The starting design is a 72-residue minibinder set against a leucine-rich repeat-containing protein from Roseivirga pacifica, of which the sequence below may be a single domain.

Target: MPKMDRKEKRFWELFHGFKNEKAIPEVTDRLFYKEMELYDEHLEYISRRVKKVDRLEMNETYVTDTGLEALTKMERIKELQLKSLEGVTDAAIPVLSQIKGLELLHLGGTSVTVNGAKGLSAAANLNRLILSRGNATDAEIEALKAALPNCDVAVNP

Starting binder: MEEIYQAIKEKMREMLISGIFKEKEFVQKFKVQGQMMRYEHAQDEGASDEVLEEILNKLIEFYNKLMKMVFQ

Predicted structure:
Amino acid sequence: MPKMDRKEKRFWELFHGFKNEKAIPEVTDRLFYKEMELYDEHLEYISRRVKKVDRLEMNETYVTDTGLEALTKMERIKELQLKSLEGVTDAAIPVLSQIKGLELLHLGGTSVTVNGAKGLSAAANLNRLILSRGNATDAEIEALKAALPNCDVAVNP
Amino acid sequence: MEEIYQAIKEKMREMLISGIFKEKEFVQKFKVQGQMMRYEHAQDEGASDEVLEEILNKLIEFYNKLMKMVFQ
């Protein structure tokens, strides 16, 4: 495992209290961030050290489409919550579909559209999807549900 | 100023490792951590004592609120 530089060390120490690589769990049940200065570069730090997580929550942070690429390096993420991340758009859908083991995806308040979300048909394990209606028509919502027949889709107003 | 910052930093670290924070406290905890990140970033950029003191004052305000939430 590569040695941590100053910025990565600061991330782990200030957010989690971990002073070195050996303190960071490779497998954990939850990583939770909300309403805070979490940026794309921080996801790179997480993906270097954490291989499996059950619940990864980063609601109301500053992560964008670009940062999500790092998550494809992880071996398993069961639940991913990206609520209110305006920098997450339809461009993230191919990346999100590549996340290993993903069962629940929360995209409420992002810039992902109902039409764009149809690309999640490629996410083999996905069974629960939450997103915002935006400007979608009833027909577009039905098309999304038809594209994801084994997924419980909640389209919120 | 540095002595105060380091005391807050060490206390926060002890609390993080011990797992004392309940979910209702997480948002305030994150605000404290955000100011700590700002403080260290400003130090790296060579910020003046005046700028560092401004950040520290905000950190102390958030930290005191968090301590009340956890220990009161």

All structures here are computed, and every outcome reflects a predicted interface rather than a measured affinity.

The binder sits on the target with two helices. On helix 1, K9, R13, L16 and I17 meet the target's stretch from E13 to K19. Helix 2 covers more ground. At one end, its E23 forms a salt bridge with target R30, while F26, V27 and F30 lie along the target's strand and loop from F32 to M36. In the middle, binder Q33, M36 and M37 gather around target L14 and F15. At the other end, binder E40 and D44 face the basic patch formed by target R6 and R10.

Each trial edits the incumbent, meaning the best design so far.

## Trial 1: F30N

Binder F30, on helix 2, rests its ring against target F32, Y33, K34 and M36. The F30N variant, set against the starting design, is predicted to be a far stronger binder and becomes the incumbent.

N30 still touches target Y33 and M36, and it hydrogen-bonds to the backbone of F32 and K34. Binder V27, Q33 and M37 also gain contacts, although K9 loses its salt bridge to target E13. A smaller, polar side chain probably suits this exposed backbone and lets the helix settle more snugly.

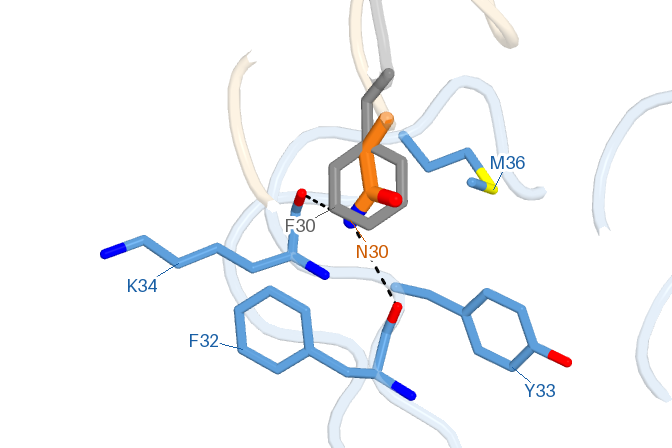
F30N, with the old side chain in gray, the new one in orange, and target F32, Y33, K34 and M36 in blue. The close-ups each come from a single predicted structure, whose polar contacts are dashed; the description keeps to bonds found in a majority of the models.

## Trial 2: G34A

G34A adds a methyl group midway along helix 2, where glycine only grazes target F15 and E37. In this variant, predicted recognition of the target is poorer, so G34 stays.

A34 contacts target M36 and E37, but binder V27 loses target E35 and binder M37 loses target F11. The helix may pass so close here that even a methyl disturbs its seating.

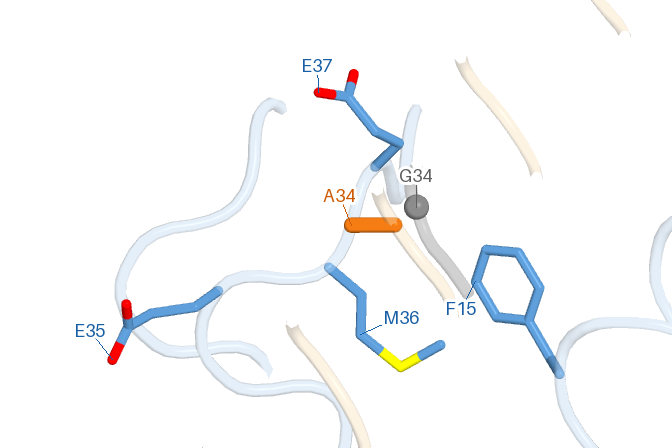
G34A beside target F15, E35, M36 and E37.

## Trial 3: E23D

Binder E23 pairs with R30 on a target strand, and E23D shortens it by one methylene. Introducing the edit sharply lowers predicted affinity, and the incumbent stands.

D23 still makes the salt bridge, but binder N30 loses its hydrogen bond to target F32. One reading is that the shorter acid reaches its partner only by pulling the helix out of position. Conserving a charge need not conserve the geometry around it.

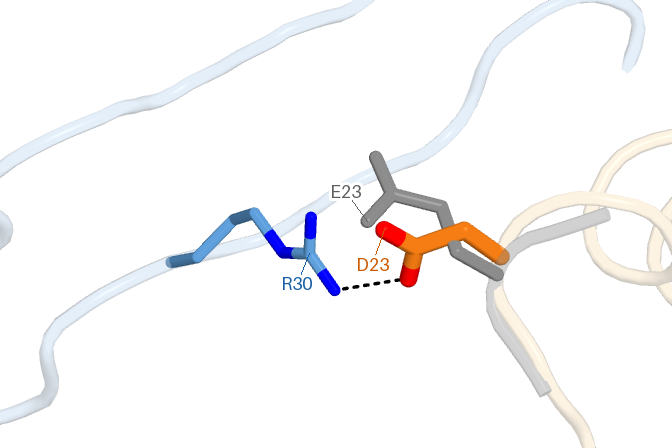
E23D and target R30.

## Trial 4: G34H

G34H puts an imidazole ring where the binder's glycine skims target F15 and E37. The computed call is far worse, and the edit is dropped.

H34 lies against target E37, while binder V27 loses target K34 and E35, and N30 loses its bond to target F32. With alanine costly and histidine more so, the likely problem is lack of room.

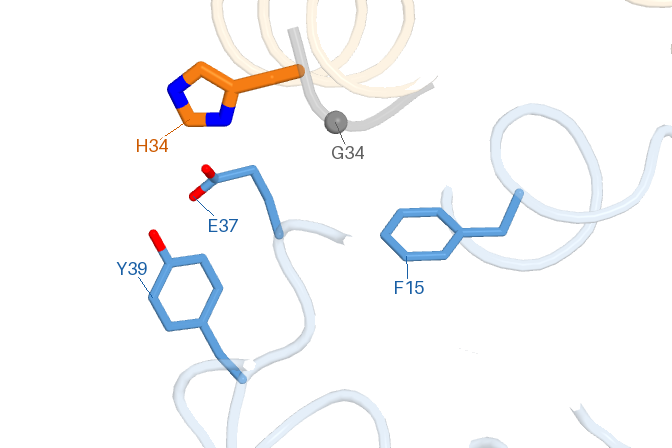
G34H with target F15, E37 and Y39.

## Trial 5: M37R

Binder M37 nestles among R10, F11, L14 and F15 on a target helix. Following M37R, the complex is predicted to be much less stable, so methionine remains.

The variant cannot be placed reliably on the target, leaving no new contacts to interpret. Plausibly, a positive charge is unwelcome in a largely hydrophobic pocket bordered by target R10.

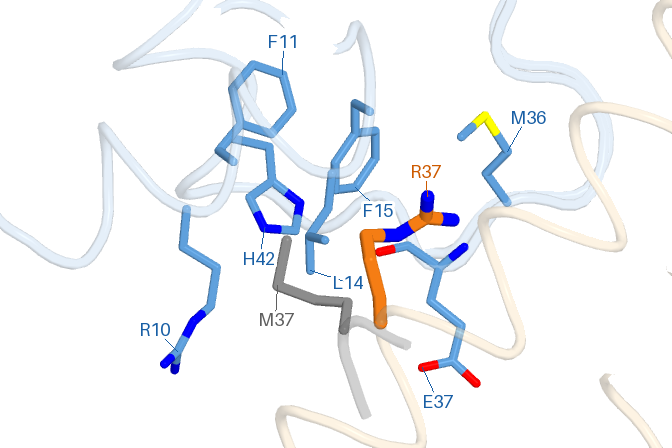
M37R among target residues including R10, F11, L14 and F15.

## Trial 6: M37F

M37F keeps the position hydrophobic, replacing the flexible chain that touches target R10, F11, L14 and F15 with a rigid ring. The variant is expected to bind worse and is set aside.

F37 retains target R10 and F15 and reaches Y39 and H42, but gives up F11 and L14. The pocket seems to select for shape as well as hydrophobicity.

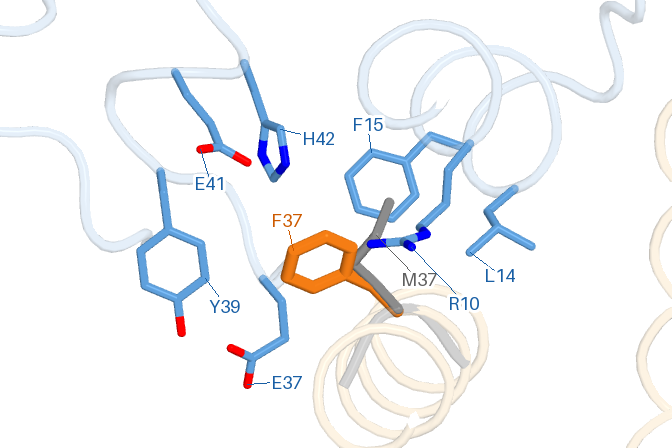
M37F with target R10, L14, F15, Y39 and H42.

## Trial 7: R13K/E40D

Binder R13 hydrogen-bonds to the backbone of target G17 and lies against K19, while binder E40 touches target L14 and forms a salt bridge with R10. Compared with the incumbent, the R13K/E40D variant is a far weaker binder in the prediction, and neither edit is kept.

K13 trades the old contacts for a salt bridge with target E13. D40 still touches target R10 but loses the charge pairing and the L14 contact. Shorter reach could matter at either site, and this trial cannot separate them.

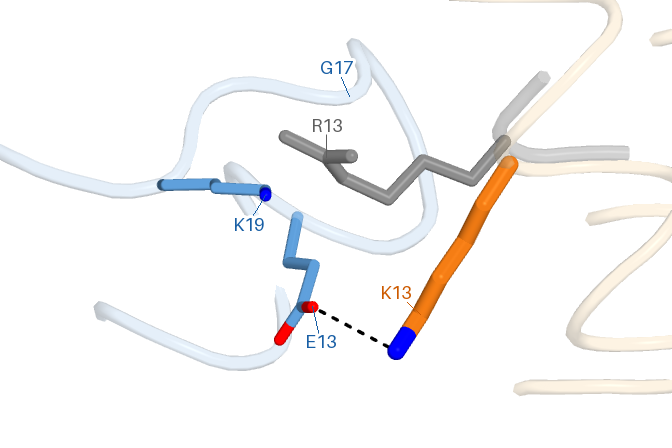
R13K near target E13, G17 and K19.

## Trial 8: N30M

N30M removes the binder amide that bonds to the backbone of target F32 and K34 and touches Y33 and M36. Modelled recognition of the target is much poorer, so N30 stays.

M30 leans on target K34 and M36 without either hydrogen bond, and binder V27 and Q33 lose some packing. Like the original phenylalanine, methionine may be too bulky and nonpolar for this stretch of backbone.

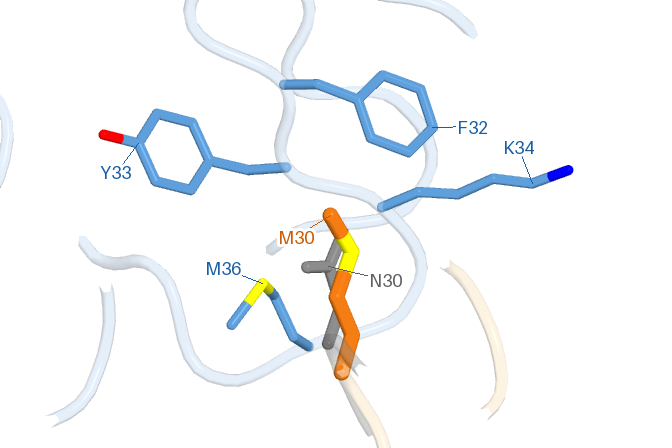
N30M alongside target F32, Y33, K34 and M36.

## Trial 9: N30G/M37L

N30G strips away the side chain bonded to target F32 and K34, while M37L puts a branched chain where methionine meets target R10, F11, L14 and F15. Introducing both keeps predicted affinity about level, and the incumbent is retained.

G30 only brushes target M36, and L37 holds target R10, L14 and F15. The contacts do not explain why losing both hydrogen bonds costs so little. Perhaps avoiding bulk is much of what matters at position 30, or perhaps leucine offsets a loss.

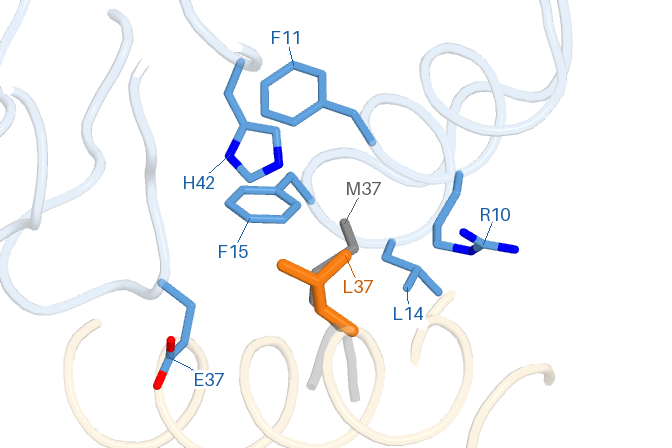
M37L amid target R10, F11, L14 and F15.

## Trial 10: F26I

Binder F26 lies against F32 on a target strand, and F26I exchanges its ring for a branched aliphatic group. The predicted verdict is worse, so F26 remains.

I26 still touches target F32, but binder V27 no longer does, and N30 loses its hydrogen bond to that residue. The aromatic pair probably helps hold its neighbours in register.

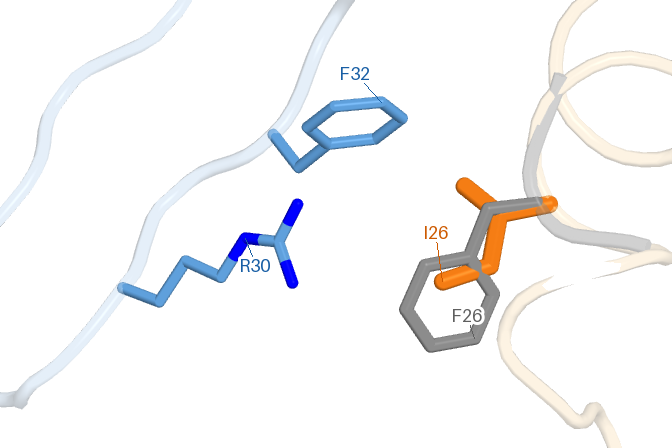
F26I next to target R30 and F32.

## Trial 11: V27T

Binder V27 contacts target F32, K34 and E35, and V27T swaps one of its methyls for a hydroxyl. After this edit the modelled complex is less stable, and valine is kept.

T27 holds on to target E35 alone. Since the two side chains are similar in shape, the loss of nonpolar surface is the likely cause.

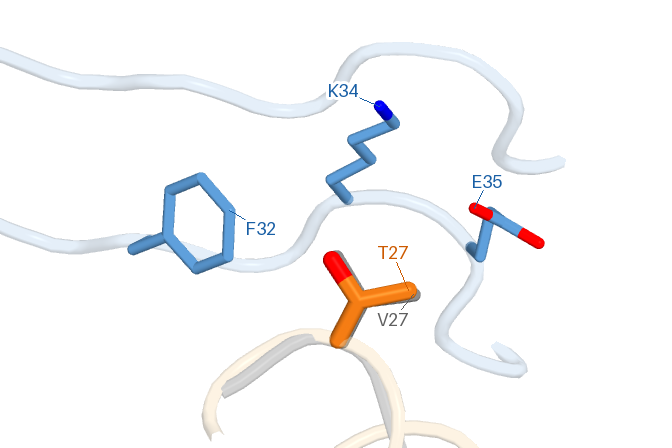
V27T with target F32, K34 and E35.

## Trial 12: R38F/D44A

Binder R38 rests on target E37, and binder D44 forms salt bridges with target R6 and R10. The R38F/D44A variant, which lacks both charges, is expected to bind far worse and is discarded.

F38 still meets target E37, whereas A44 makes neither bridge and scarcely reaches R10. The lost bridges are the natural suspect, though R38F may share the blame.

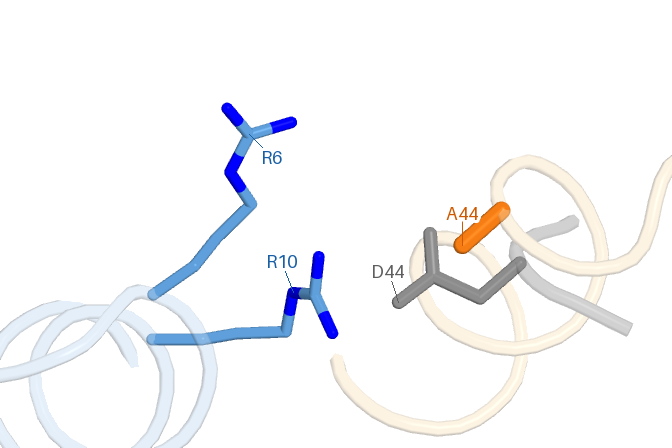
D44A opposite target R6 and R10.

## Trial 13: D44K

D44K, made alone, reverses the charge that pairs with target R6 and R10. Set against the incumbent, this variant is predicted to be a much weaker binder, so D44 stays.

K44 sits close to the positive charges of target K7 and R10, and binder M37 loses target F11. Attraction has apparently become repulsion. Together with the previous trial, this suggests that the basic patch needs an acidic partner.

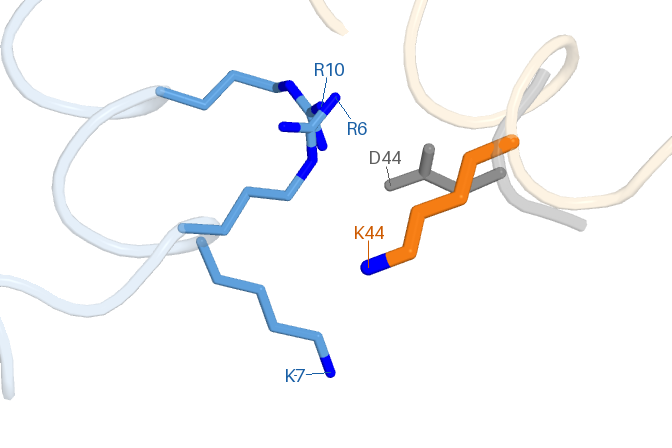
D44K facing target R6, K7 and R10.

## Trial 14: M37N

M37N places a short amide where the binder's methionine contacts target R10, F11, L14 and F15. Computed recognition of the target is poorer, and the incumbent holds.

N37 touches only target F15, and binder E40 loses its salt bridge to target R10. Asparagine seems too short and polar to fill the pocket, which fits a preference for a sizeable aliphatic side chain.

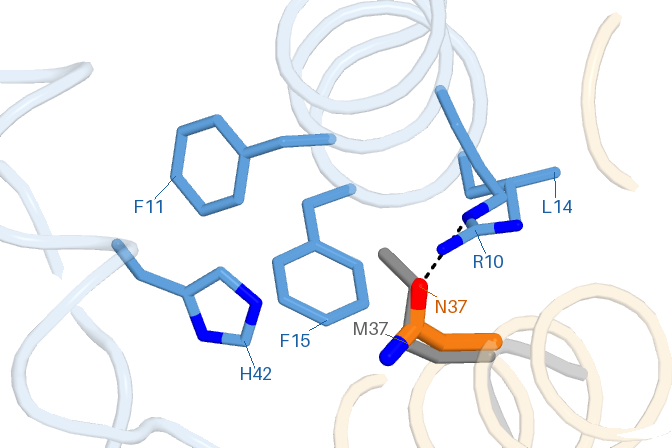
M37N with target R10, F11, L14, F15 and H42.

## Trial 15: R13F

On helix 1, R13 donates a hydrogen bond to the backbone of target G17 and lies against the similarly charged K19. Introducing R13F raises predicted affinity, and this variant, which also carries F30N, becomes the incumbent.

F13 covers target G17 and K19. It forfeits the hydrogen bond, but probably gains more by removing charge repulsion and laying a flat nonpolar surface against the loop. The lysine tried earlier offers neither benefit.

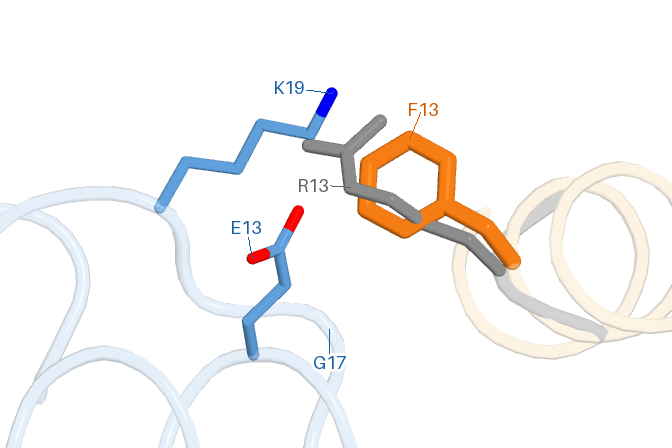
R13F beside target E13, G17 and K19.

## Trial 16: I17V/H41R

In the incumbent, I17 on helix 1 has no consistent target contact, and H41 on helix 2 just grazes target R10. For I17V/H41R the computed call is better, and both edits are carried forward.

R41 lies against target Y39 and forms a salt bridge with E41, while V17 makes only faint contact with target G17. Binder L16 also gains target G17, and M37 gains target H42. Arginine's reach to a new acidic partner is the more obvious explanation, but neither edit is tested alone.

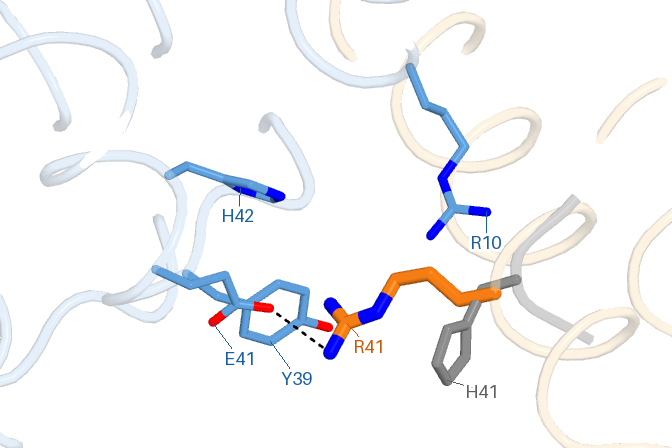
H41R near target R10, Y39, E41 and H42.

## Trial 17: N30D/K31G

Binder N30 bonds to the backbone of target F32 and K34, and its neighbour K31 hardly reaches target E35. Following N30D/K31G, the complex is predicted to be far less stable, and both edits are dropped.

No dependable binding arrangement emerges, so any reason rests on chemistry alone. Aspartate cannot donate hydrogen bonds as asparagine does and brings a charge close to the target backbone, while glycine may loosen helix 2.

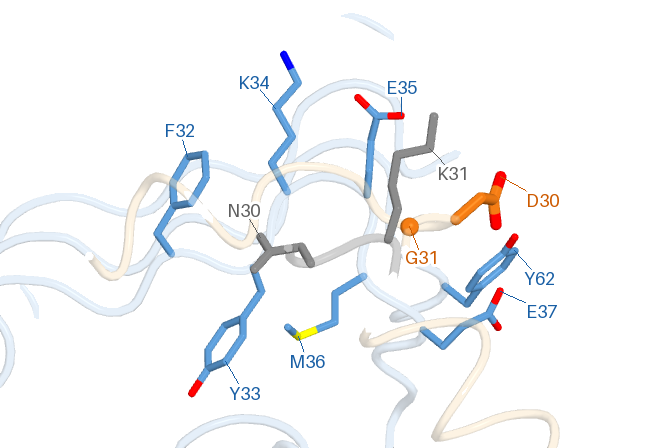
N30D/K31G laid onto the earlier design's pose, with target residues including F32, K34, E35 and M36.

## Trial 18: Y5H/E23I

Binder Y5, on helix 1, lightly brushes target L14, and binder E23 makes the salt bridge with target R30. The Y5H/E23I variant is expected to bind much worse, leaving the incumbent in place.

Its position on the target is too uncertain to read contacts from. Isoleucine cannot pair with an arginine, and E23D has already shown this site to be sensitive, but a contribution from Y5H cannot be excluded.

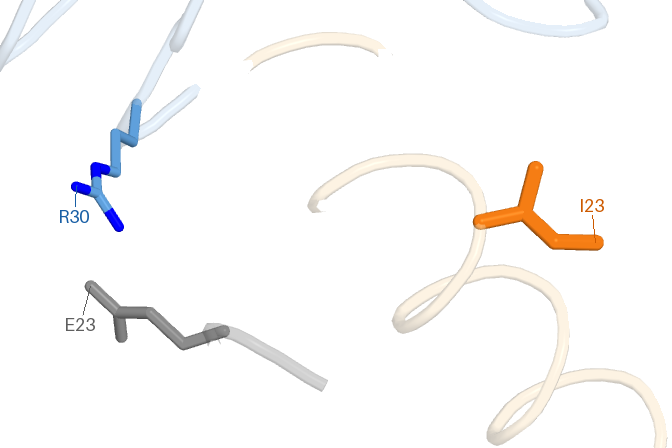
E23I overlaid on the earlier design's pose, with target R30.

## Trial 19: K31R

K31R keeps the positive charge at a binder position that has only marginal contact with target E35. The variant is predicted to bind about as well as the incumbent, so K31 stays.

R31 lies against target E35 and forms a salt bridge with it. An exposed charge pair may gain little over the interactions with water that it replaces.

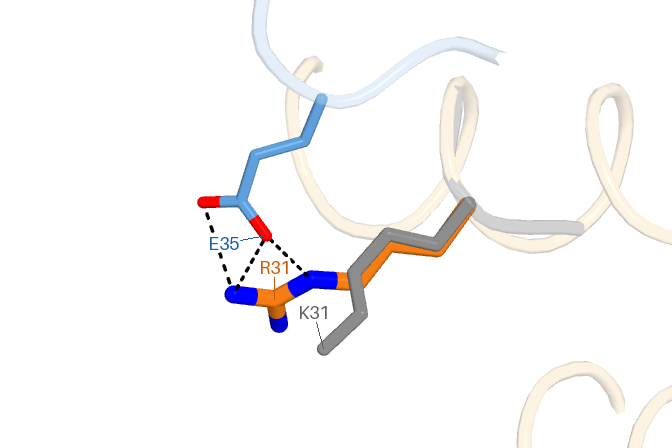
K31R and target E35.

## The resulting design and the target's preferences

The best design carries R13F/I17V/F30N/H41R. Its interface is modelled with confidence, and it is predicted to bind far better than the starting design.

Final binder: MEEIYQAIKEKMFEMLVSGIFKEKEFVQKNKVQGQMMRYERAQDEGASDEVLEEILNKLIEFYNKLMKMVFQ

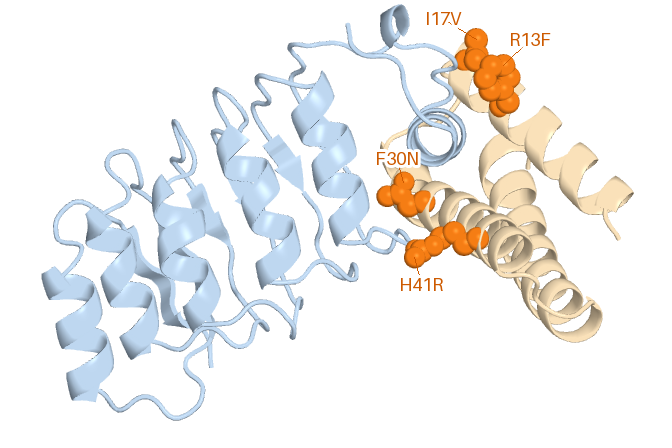
The whole final complex, with the target in pale blue, the binder in pale orange and the side chains that differ from the start as orange spheres.

The predictions favor an interface carried mainly by helix 2, with an acid at each end: glutamate at binder position 23 for target R30, and aspartate at 44 for target R6 and R10. Along the target's F32 to M36 stretch, they favor aromatic F26, nonpolar V27 and a compact, uncharged residue at 30. Asparagine there bonds to the target backbone, though glycine does about as well when paired with M37L.

In the middle of the helix, the preference is for glycine at 34 and a methionine-like side chain at 37, against target L14 and F15. Binder Q33 bonds to the backbone of those same residues, but is never varied. Toward the edges, the predictions favor phenylalanine at 13 against target G17 and K19 and, in company with I17V, arginine at 41 reaching target Y39 and E41.

On the same computed evidence, a binder should avoid added bulk at 34, large hydrophobic residues at 30, loss of the ring at 26, a hydroxyl at 27, and charged, polar or aromatic residues at 37. It should also avoid shortening the acid at 23 or placing a positive charge at 44, opposite the target's basic patch.